Client: The target is the protein component of ribonuclease P from the Parcubacteria group, possibly just one domain of it. What site does the starting nanobody face?

Target: MLAKKYRLAKEKDFKKIIASGRSFFSPSFRLRYLATNLDFSRLAVIVSAKISKKATVRNRLKRQMREIIRLNLKQIKPGYDILVYFKNQALGKDYHELEQEFISALKKLRLV

Starting nanobody: QVQLQESGGGLVQAGDSLRLSCTTSGSGLFLARMGWFRQAPGEEREFGASIFFDGDTDYADSVKGRFTISRDNAKNTVYLQMNSLKAEDTAVYYCAAISILDLVRRSDYKYWGQGTQVTVSS

Co-folded model of the target and the binder:
């Protein structure tokens, strides 16, 4: 489980990242990110109903990405709010594929 | 409470175009995703198109290439441009929305309009 302080969870913080953040596009997901004054980074994972009507499928994807985040958290550059939004192509990917894609995206953004 | 109101439905001929609009009002919830669904008589409601706050779109195969979804975040309005309409596009069209908080909490579309009838005659 990702510790609570590393979770992006408040509406006001979502409003800021949506209004002022930048996006990075990847095959399985989009990242939206915004620099903050915090000395740690916060993350949230979104899986829309269009990916699957089944909550069990959406919850599995959320758990996988949260675990990927948890295991790589020390490498993530501090001071960012990051929103991970899954796309349909994620359904065909296993944990390792999603992890490699996530880390590659962070490297391209210089967030690791 | 967020309220959704559709407009722009009507009777048209096959091959025509029609533009639907959906405006939001009420509470200051920020809507992460808005979409259009449709329901023909005797059928289940089916997904048509959706748009995320950053412009990402998705379409059902049955409408891809003919329908275009767009949104105006300043007006809290979503549009569905429907081109090359066919008789099988005849349905009640519903606007739907979900806030970013509800989307993070794994909720489906939470807010729905009352629907607008689109009838395509041959």
């Amino acid at each position: 489980m990702l510790a609570k302080k590393y979770r992006l969870a408040k509406e006001k913080d979502f409003k800021k990242i949506i209004a002022s953040g930048r996006s990075f596009f990847s095959p399985s997901f989009r990242l939206r990110y915004l620099a903050t004054n915090l000395d740690f980074s916060r993350l949230a994972v979104i899986v829309s109903a269009k990916i699957s009507k089944k909550a069990t499928v959406r919850n599995r994807l959320k758990r996988q990405m949260r675990e990927i985040i948890r295991l790589n958290l020390k490498q993530i550059k501090p001071g960012y709010d990051i929103l991970v939004y899954f796309k349909n192509q994620a359904l065909g990917k296993d944990y390792h594929e999603l992890e490699q894609e996530f880390i590659s995206a962070l490297k391209k953004l210089r967030l690791v | 409470q967020v309220q959704l109101q559709e407009s722009g439905g009507g009777l048209v001929q096959a091959g025509d175009s029609l533009r639907l609009s959906c405006t939001t009002s009420g509470s200051g919830l920020f809507l992460a995703r808005m979409g259009w669904f449709r329901q023909a008589p005797g059928e289940e409601r089916e997904f048509g198109a959706s748009i995320f706050f950053d412009g990402d779109t998705d379409y059902a195969d049955s409408v891809k290439g003919r329908f275009t979804i767009s949104r105006d975040n300043a007006k809290n309005t979503v549009y569905l441009q429907m081109n090359s309409l066919k008789a099988e596009d005849t349905a009640v069209y519903y606007c739907a929305a979900i806030s970013i908080l509800d989307l993070v909490r794994r909720s489906d579309y939470k807010y729905w309009g009352q629907g607008t009838q689109v009838t395509v005659s041959s």

Consultant: A hydrophobic patch formed by target Phe14, Ile18, Ile46 and Tyr85, bordered by basic residues such as Arg30, Lys50 and Lys62. Numbering runs sequentially along each chain, without an antibody scheme. All structures and binding effects here are computed, and only experiments could confirm them. Each design modifies the incumbent, the best binder so far.

Client: Does p.Asp56Glu impair binding?

Consultant: No, predicted binding is left intact. In CDR2, either acid lies against target Arg30 and forms a salt bridge with it, so the extra methylene seems to add nothing. The starting design remains the incumbent.

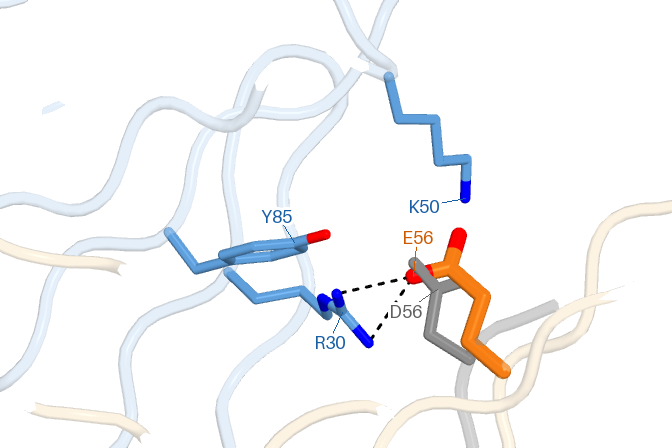
The p.Asp56Glu swap, with the old side chain gray, the new one orange, and target Arg30, Lys50 and Tyr85 blue. The close-ups each come from a single predicted structure, whose polar contacts are dashed; some don't hold up in repeat predictions, and the text doesn't count them.

Client: Should I expect p.Phe52Leu, p.Phe53Lys and p.Leu101Gln together to boost binding?

Consultant: No, expect a decline. In the incumbent, Phe52 rests on target Tyr85, Phe53 on target Ile18 and Arg32, and CDR3's Leu101 on target Glu11 and Phe14. The variant cannot be placed reliably. Losing hydrophobic surface is a plausible cause, but no single swap can be blamed, and none is kept.

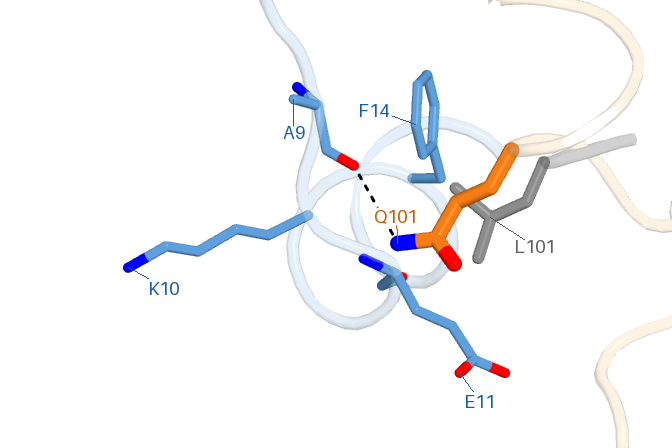
The p.Leu101Gln swap, with target Ala9, Glu11 and Phe14.

Client: What would you expect p.Asp54Asn to do to binding strength, if anything?

Consultant: Probably weaken it, by the prediction, so Asp54 stays. This CDR2 acid pairs with target Arg30, whereas the asparagine design has no dependable binding geometry. Asparagine is similar in size but neutral, which suggests that the charge matters.

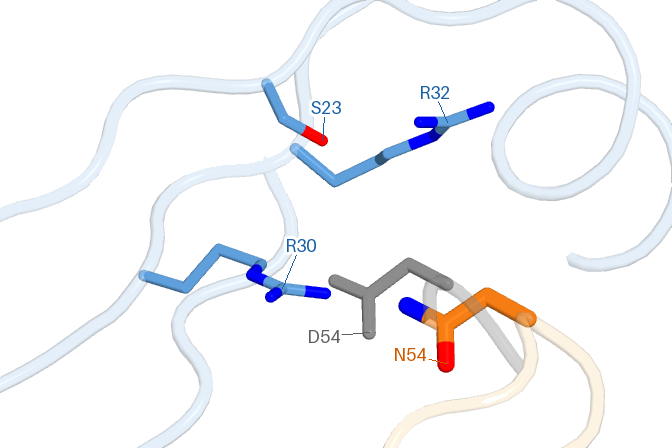
The p.Asp54Asn swap, with target Ser23, Arg30 and Arg32.

Client: Does p.Leu29Phe impair binding?

Consultant: No, modelled binding is about the same. The CDR1 leucine only grazes target Glu11, and phenylalanine merely brushes target Glu11 and Lys15. The ring apparently finds little to grip, and the incumbent stands.

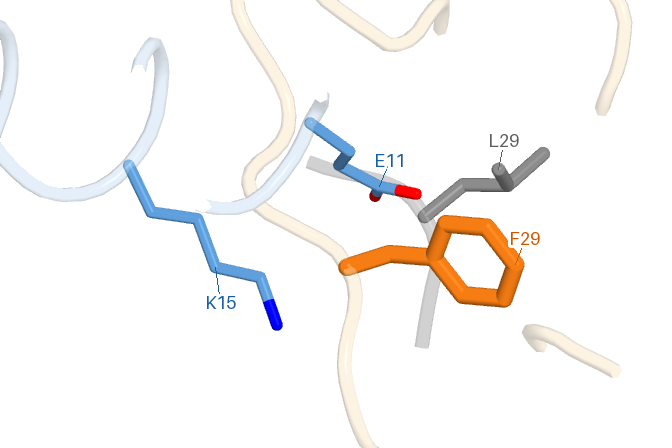
The p.Leu29Phe swap, with target Glu11 and Lys15.

Client: Should I expect p.Arg106Asp to boost binding?

Consultant: Yes, a boost is predicted. The CDR3 arginine leans on target Asn59, while aspartate forms a salt bridge with target Arg58. Reversing the charge probably turns repulsion from this basic helix into attraction. This design becomes the incumbent.

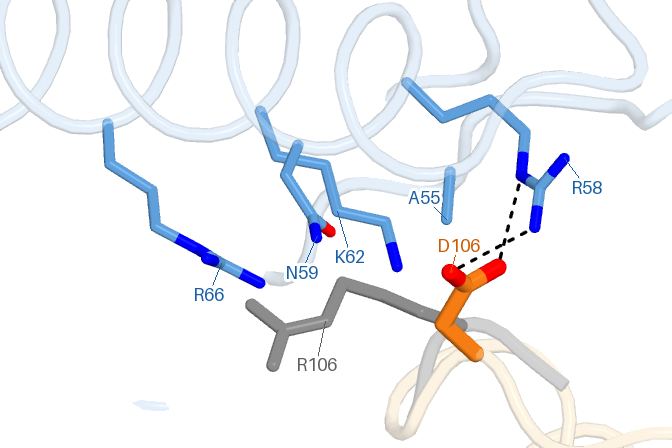
The p.Arg106Asp swap, with target Arg58, Asn59, Lys62 and Arg66.

Client: What would p.Asp54Gly do to binding strength?

Consultant: It is expected to weaken it greatly, and is dropped. Glycine removes the binder side chain that pairs with target Arg30, and no convincing complex emerges. As with asparagine, the charge is gone; added loop flexibility may explain the steeper fall.

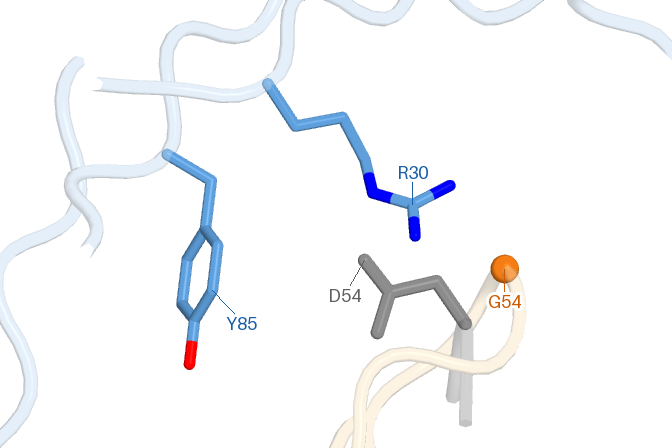
The p.Asp54Gly swap, with target Arg30 and Tyr85.

Client: Does p.Val104Ile impair binding?

Consultant: No, computed binding holds steady. Both CDR3 residues nestle against target Phe14 and Ile46 and make a backbone hydrogen bond to target Lys62. The added carbon fits without evident benefit, so the incumbent keeps valine.

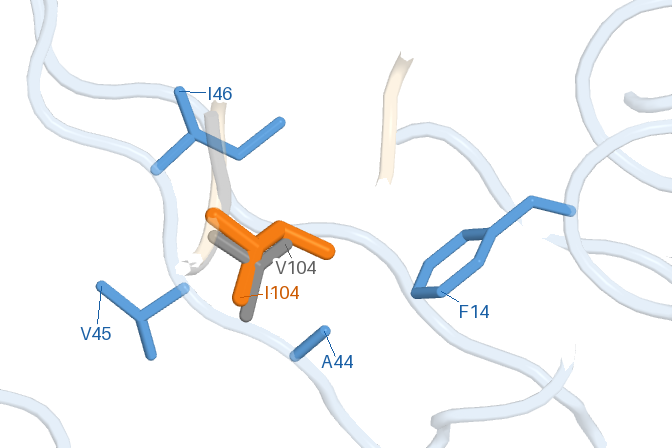
The p.Val104Ile swap, with target Phe14, Ala44 and Ile46.

Client: Should I expect a boost from p.Gly28Arg, p.Phe53Leu and p.Asp58Arg?

Consultant: No, expect a steep decline. The incumbent's Gly28 backbone bonds to target Lys15, its Phe53 covers target Ile18, Arg32 and Leu83, and its Asp58 touches target Lys50. The variant's placement is uncertain. New arginines near lysines could repel, and leucine offers less surface than the ring, but these effects cannot be separated. All are discarded.

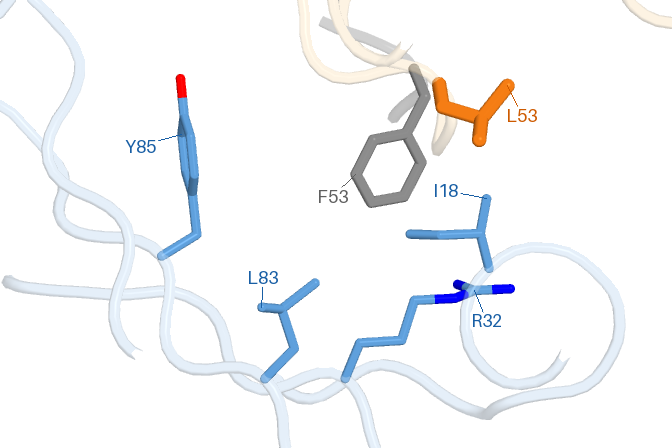
The p.Phe53Leu swap, with target Ile18, Arg32, Leu83 and Tyr85.

Client: What do you expect p.Leu103Met to do, if anything?

Consultant: Probably nothing to predicted binding. The incumbent's CDR3 leucine skims target Ile46; methionine settles against target Ile46 and Ser48, with a backbone hydrogen bond to target Lys62. Binder Asp106 gains a salt bridge to that lysine, but binder Ile100 loses target Ile46. The changes may offset each other, and the incumbent stands.

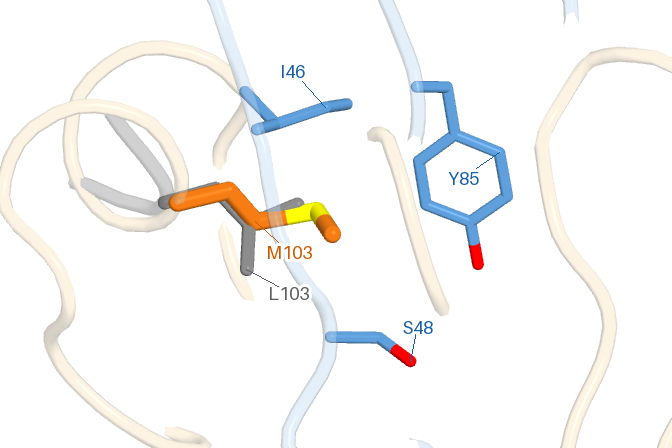
The p.Leu103Met swap, with target Ile46, Ser48 and Tyr85.

Client: Does p.Leu29His impair binding?

Consultant: No, binding is predicted to stay intact. Neither residue keeps a lasting contact with the target, which would explain the indifference. Leucine stays.

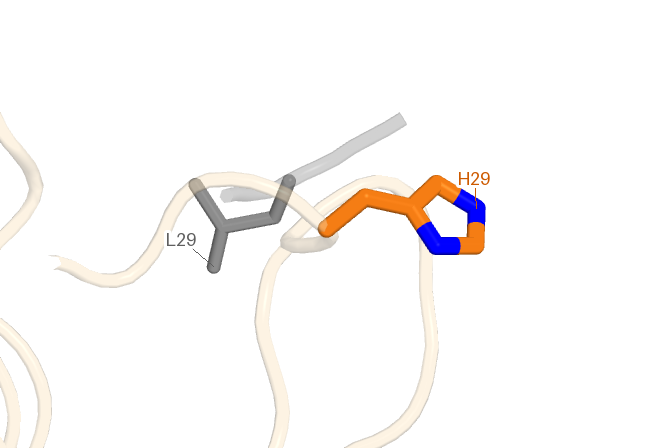
The p.Leu29His swap, with the old binder laid onto the new pose and no target residue near enough to draw.

Client: Should I expect p.Arg33Glu, p.Val104Ile and p.Arg105Asp to boost binding?

Consultant: Yes, the prediction is a boost, and all three enter the incumbent. In CDR1, Arg33 hardly reaches target Ser48 and Lys50, whereas glutamate hydrogen-bonds to target Ser48 and the Ala49 backbone. Binder Ile104 keeps valine's contacts and adds a backbone hydrogen bond to target Arg66. Binder position 105 only grazes target Lys62, before and after.

Elsewhere, binder Phe52 gains target Ser48, and binder Asp54 touches and hydrogen-bonds to target Tyr85. Binder Phe53 loses target Arg32, and binder Asp106 loses its bridge to target Arg58. Trading arginines for acids plausibly suits this basic surface, especially as the isoleucine alone is neutral, but no one swap can take the credit.

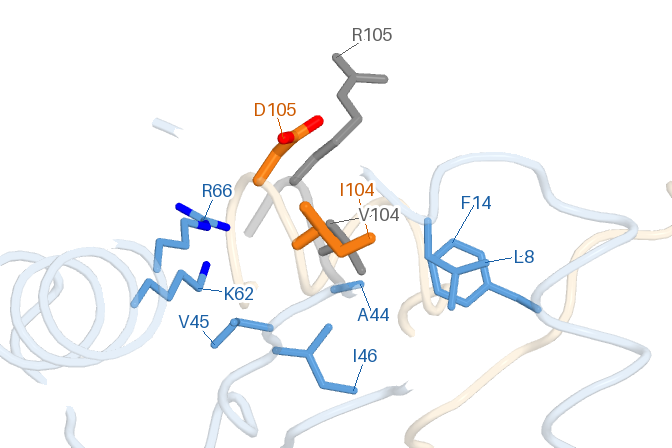
The p.Val104Ile and p.Arg105Asp swaps, with target Phe14, Ile46, Lys62 and Arg66.

Client: What would p.Phe30Leu, p.Phe53Leu and p.Asp106Pro do to binding strength?

Consultant: Weaken it, as modelled. Binder position 30 trades target Ile18 and a backbone bond to target Glu11 for contact with target Lys15. Binder Leu53 keeps target Ile18 but misses Leu83 and Tyr85, while the proline, like the aspartate, makes only glancing contact. The nanobody shifts, gaining salt bridges to target Lys50 and Lys53 but losing hydrogen bonds to target Lys15 and Ala49. Smaller side chains may seat it less well, though proline could also contribute. The incumbent stands.

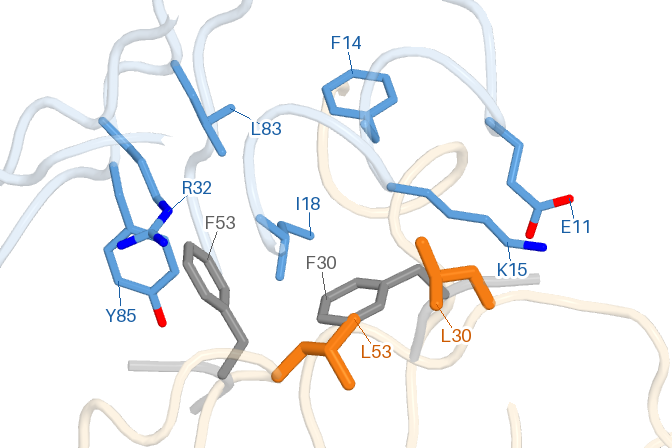
The p.Phe53Leu and p.Phe30Leu swaps, with target Lys15, Ile18, Leu83 and Tyr85.

Client: Do p.Glu33Val, p.Leu103Ser and p.Ile104Val impair binding?

Consultant: Yes, predicted binding is severely impaired, and none is kept. With no trustworthy placement for the variant, only the old contacts offer clues. Binder Val33 cannot make glutamate's hydrogen bonds to target Ser48 and Ala49, and binder positions 103 and 104 both lose hydrophobic bulk over target Ile46. Their individual shares are unknown.

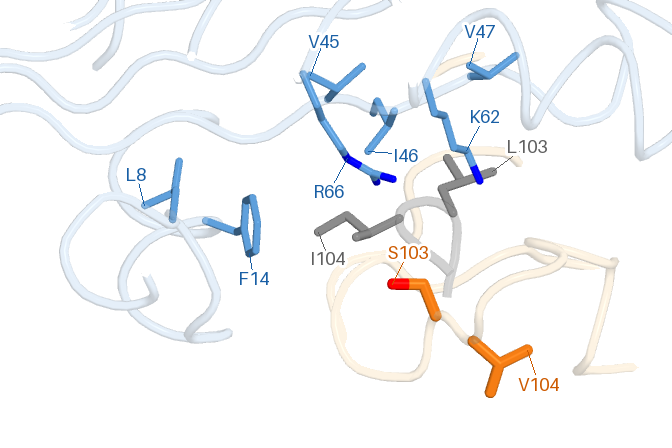
The p.Ile104Val and p.Leu103Ser swaps laid onto the earlier design's pose, with target Phe14, Ile46, Lys62 and Arg66.

Client: Should I expect p.Ser50Glu to boost binding?

Consultant: No, expect a decline. The CDR2 serine has no stable target contact. Glutamate reaches target Lys50, and binder Asp58 gains a salt bridge to that lysine. However, binder Glu33 loses its bond to the target Ala49 backbone, and binder Ile100 loses target Ile46. Those losses may outweigh the attraction, and serine stays.

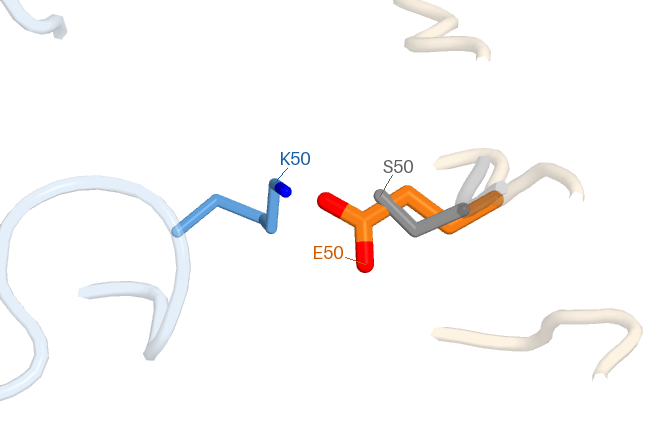
The p.Ser50Glu swap, with target Lys50.

Client: What would you expect from p.Leu103Trp?

Consultant: Much weaker predicted binding, so it is dropped. Tryptophan keeps target Ile46 and reaches Tyr85, but loses leucine's backbone bond to target Lys62. The nanobody moves, gaining contacts with target Lys50 and Arg32 while CDR1 gives up contacts with target Glu11 and Lys15. The ring seems too bulky for the original seating.

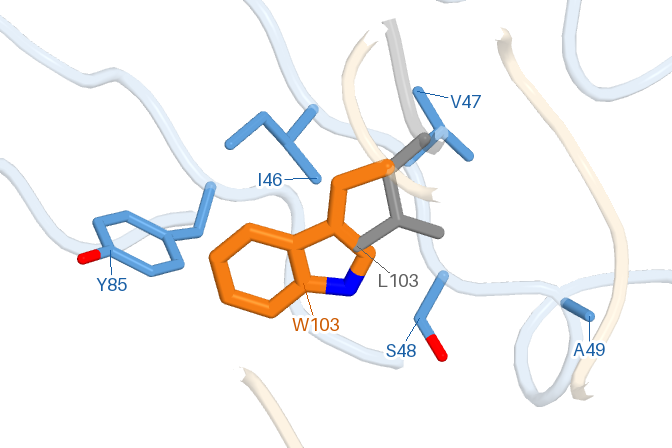
The p.Leu103Trp swap, with target Ile46, Ser48 and Tyr85.

Client: Does p.Ile100Met impair binding?

Consultant: No, computed binding is left intact. Both CDR3 residues cover target Phe14 and Ile46, and methionine adds target Ile18 and Leu83. Binder Thr57 gains a backbone bond to target Lys50, while binder Ser107 loses its bond to the target Val47 backbone. The contacts do not clearly explain why wider packing brings no gain. Isoleucine stays.

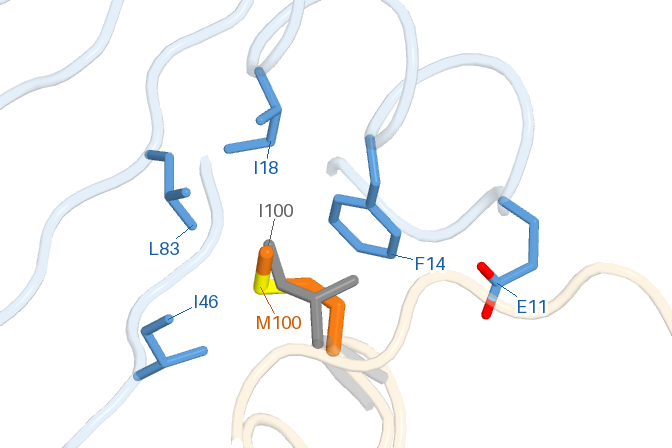
The p.Ile100Met swap, with target Phe14, Ile18, Ile46 and Leu83.

Client: Should I expect p.Leu29Asp to boost binding?

Consultant: No, expect a decline. In this incumbent, Leu29 rests on target Glu11; aspartate holds no contact, and neighbouring Gly28 loses its backbone bond to target Lys15. Binder Glu33 exchanges target Ala49 for Lys50 and Tyr85, and binder Phe52 leaves target Ser48. Since phenylalanine and histidine are tolerated in earlier designs, repulsion from target Glu11 is a reasonable inference. Leucine stays.

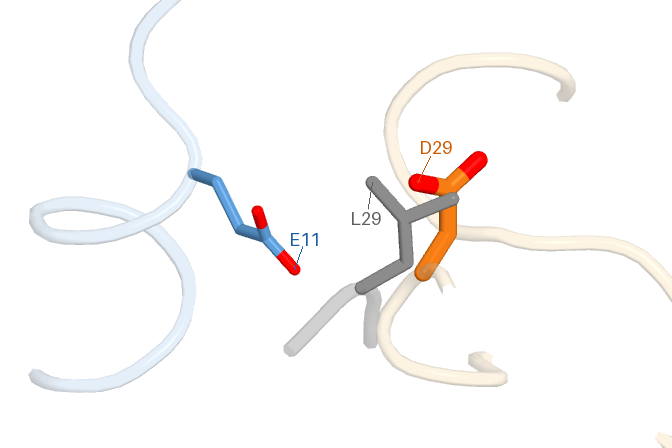
The p.Leu29Asp swap, with target Glu11.

Client: What would p.Leu103Met do to binding in the present incumbent?

Consultant: Probably strengthen it, by the prediction, and it is carried forward. Leucine touches target Ile46 and bonds through its backbone to target Lys62. Methionine lacks that bond but stretches along target Ile46, Val47 and Ser48, and binder Asp56 gains contact with target Lys50. A flexible, unbranched chain may follow this strand better than tryptophan can. The same swap is neutral before the changes at binder positions 33, 104 and 105, so its benefit appears to depend on them.

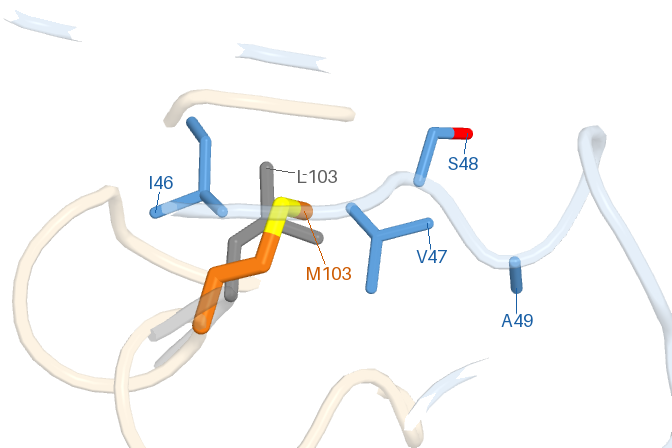
The p.Leu103Met swap, with target Ile46, Val47, Ser48 and Ala49.

Client: Which design is best overall?

Consultant: That one, carrying p.Arg33Glu, p.Leu103Met, p.Val104Ile, p.Arg105Asp and p.Arg106Asp. It is predicted to bind far better than the starting nanobody, with a confidently modelled interface.

Final nanobody: QVQLQESGGGLVQAGDSLRLSCTTSGSGLFLAEMGWFRQAPGEEREFGASIFFDGDTDYADSVKGRFTISRDNAKNTVYLQMNSLKAEDTAVYYCAAISILDMIDDSDYKYWGQGTQVTVSS

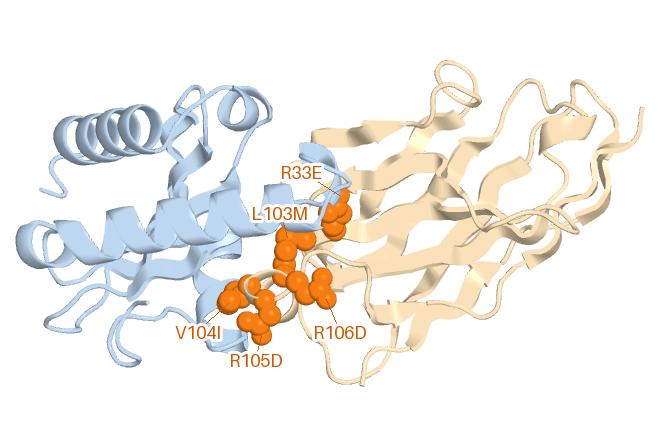
The whole final complex, with the target pale blue, the binder pale orange, and side chains that differ from the start as orange spheres.

Client: What does this target want from a binder?

Consultant: The predictions favor a hydrophobic centre with an acidic rim. Binder Ile100, Leu101, Met103 and Ile104 supply medium-sized nonpolar side chains over target Phe14 and the Ile46 strand. Binder Phe30, Phe52 and Phe53 lay rings across target Ile18, Leu83 and Tyr85, although the case for keeping them aromatic comes only from combined swaps.

Around that centre, they favor acids at binder positions 54 and 106 and, on joint evidence, 33 and 105. In the final model, binder Glu33 and Asp54 hydrogen-bond to target Ser48 and Tyr85 respectively. Binder Asp56 pairs with target Lys50 and Lys87, binder Asp108 pairs with target Arg58, and the CDR3 backbone holds target Lys62 and Arg66.

They disfavor removing the charge at binder position 54, placing tryptophan at 103, or stripping several hydrophobic contacts at once. Acids also need the right location: aspartate at binder position 29 and glutamate at binder position 50 both lower predicted binding, even against so basic a target.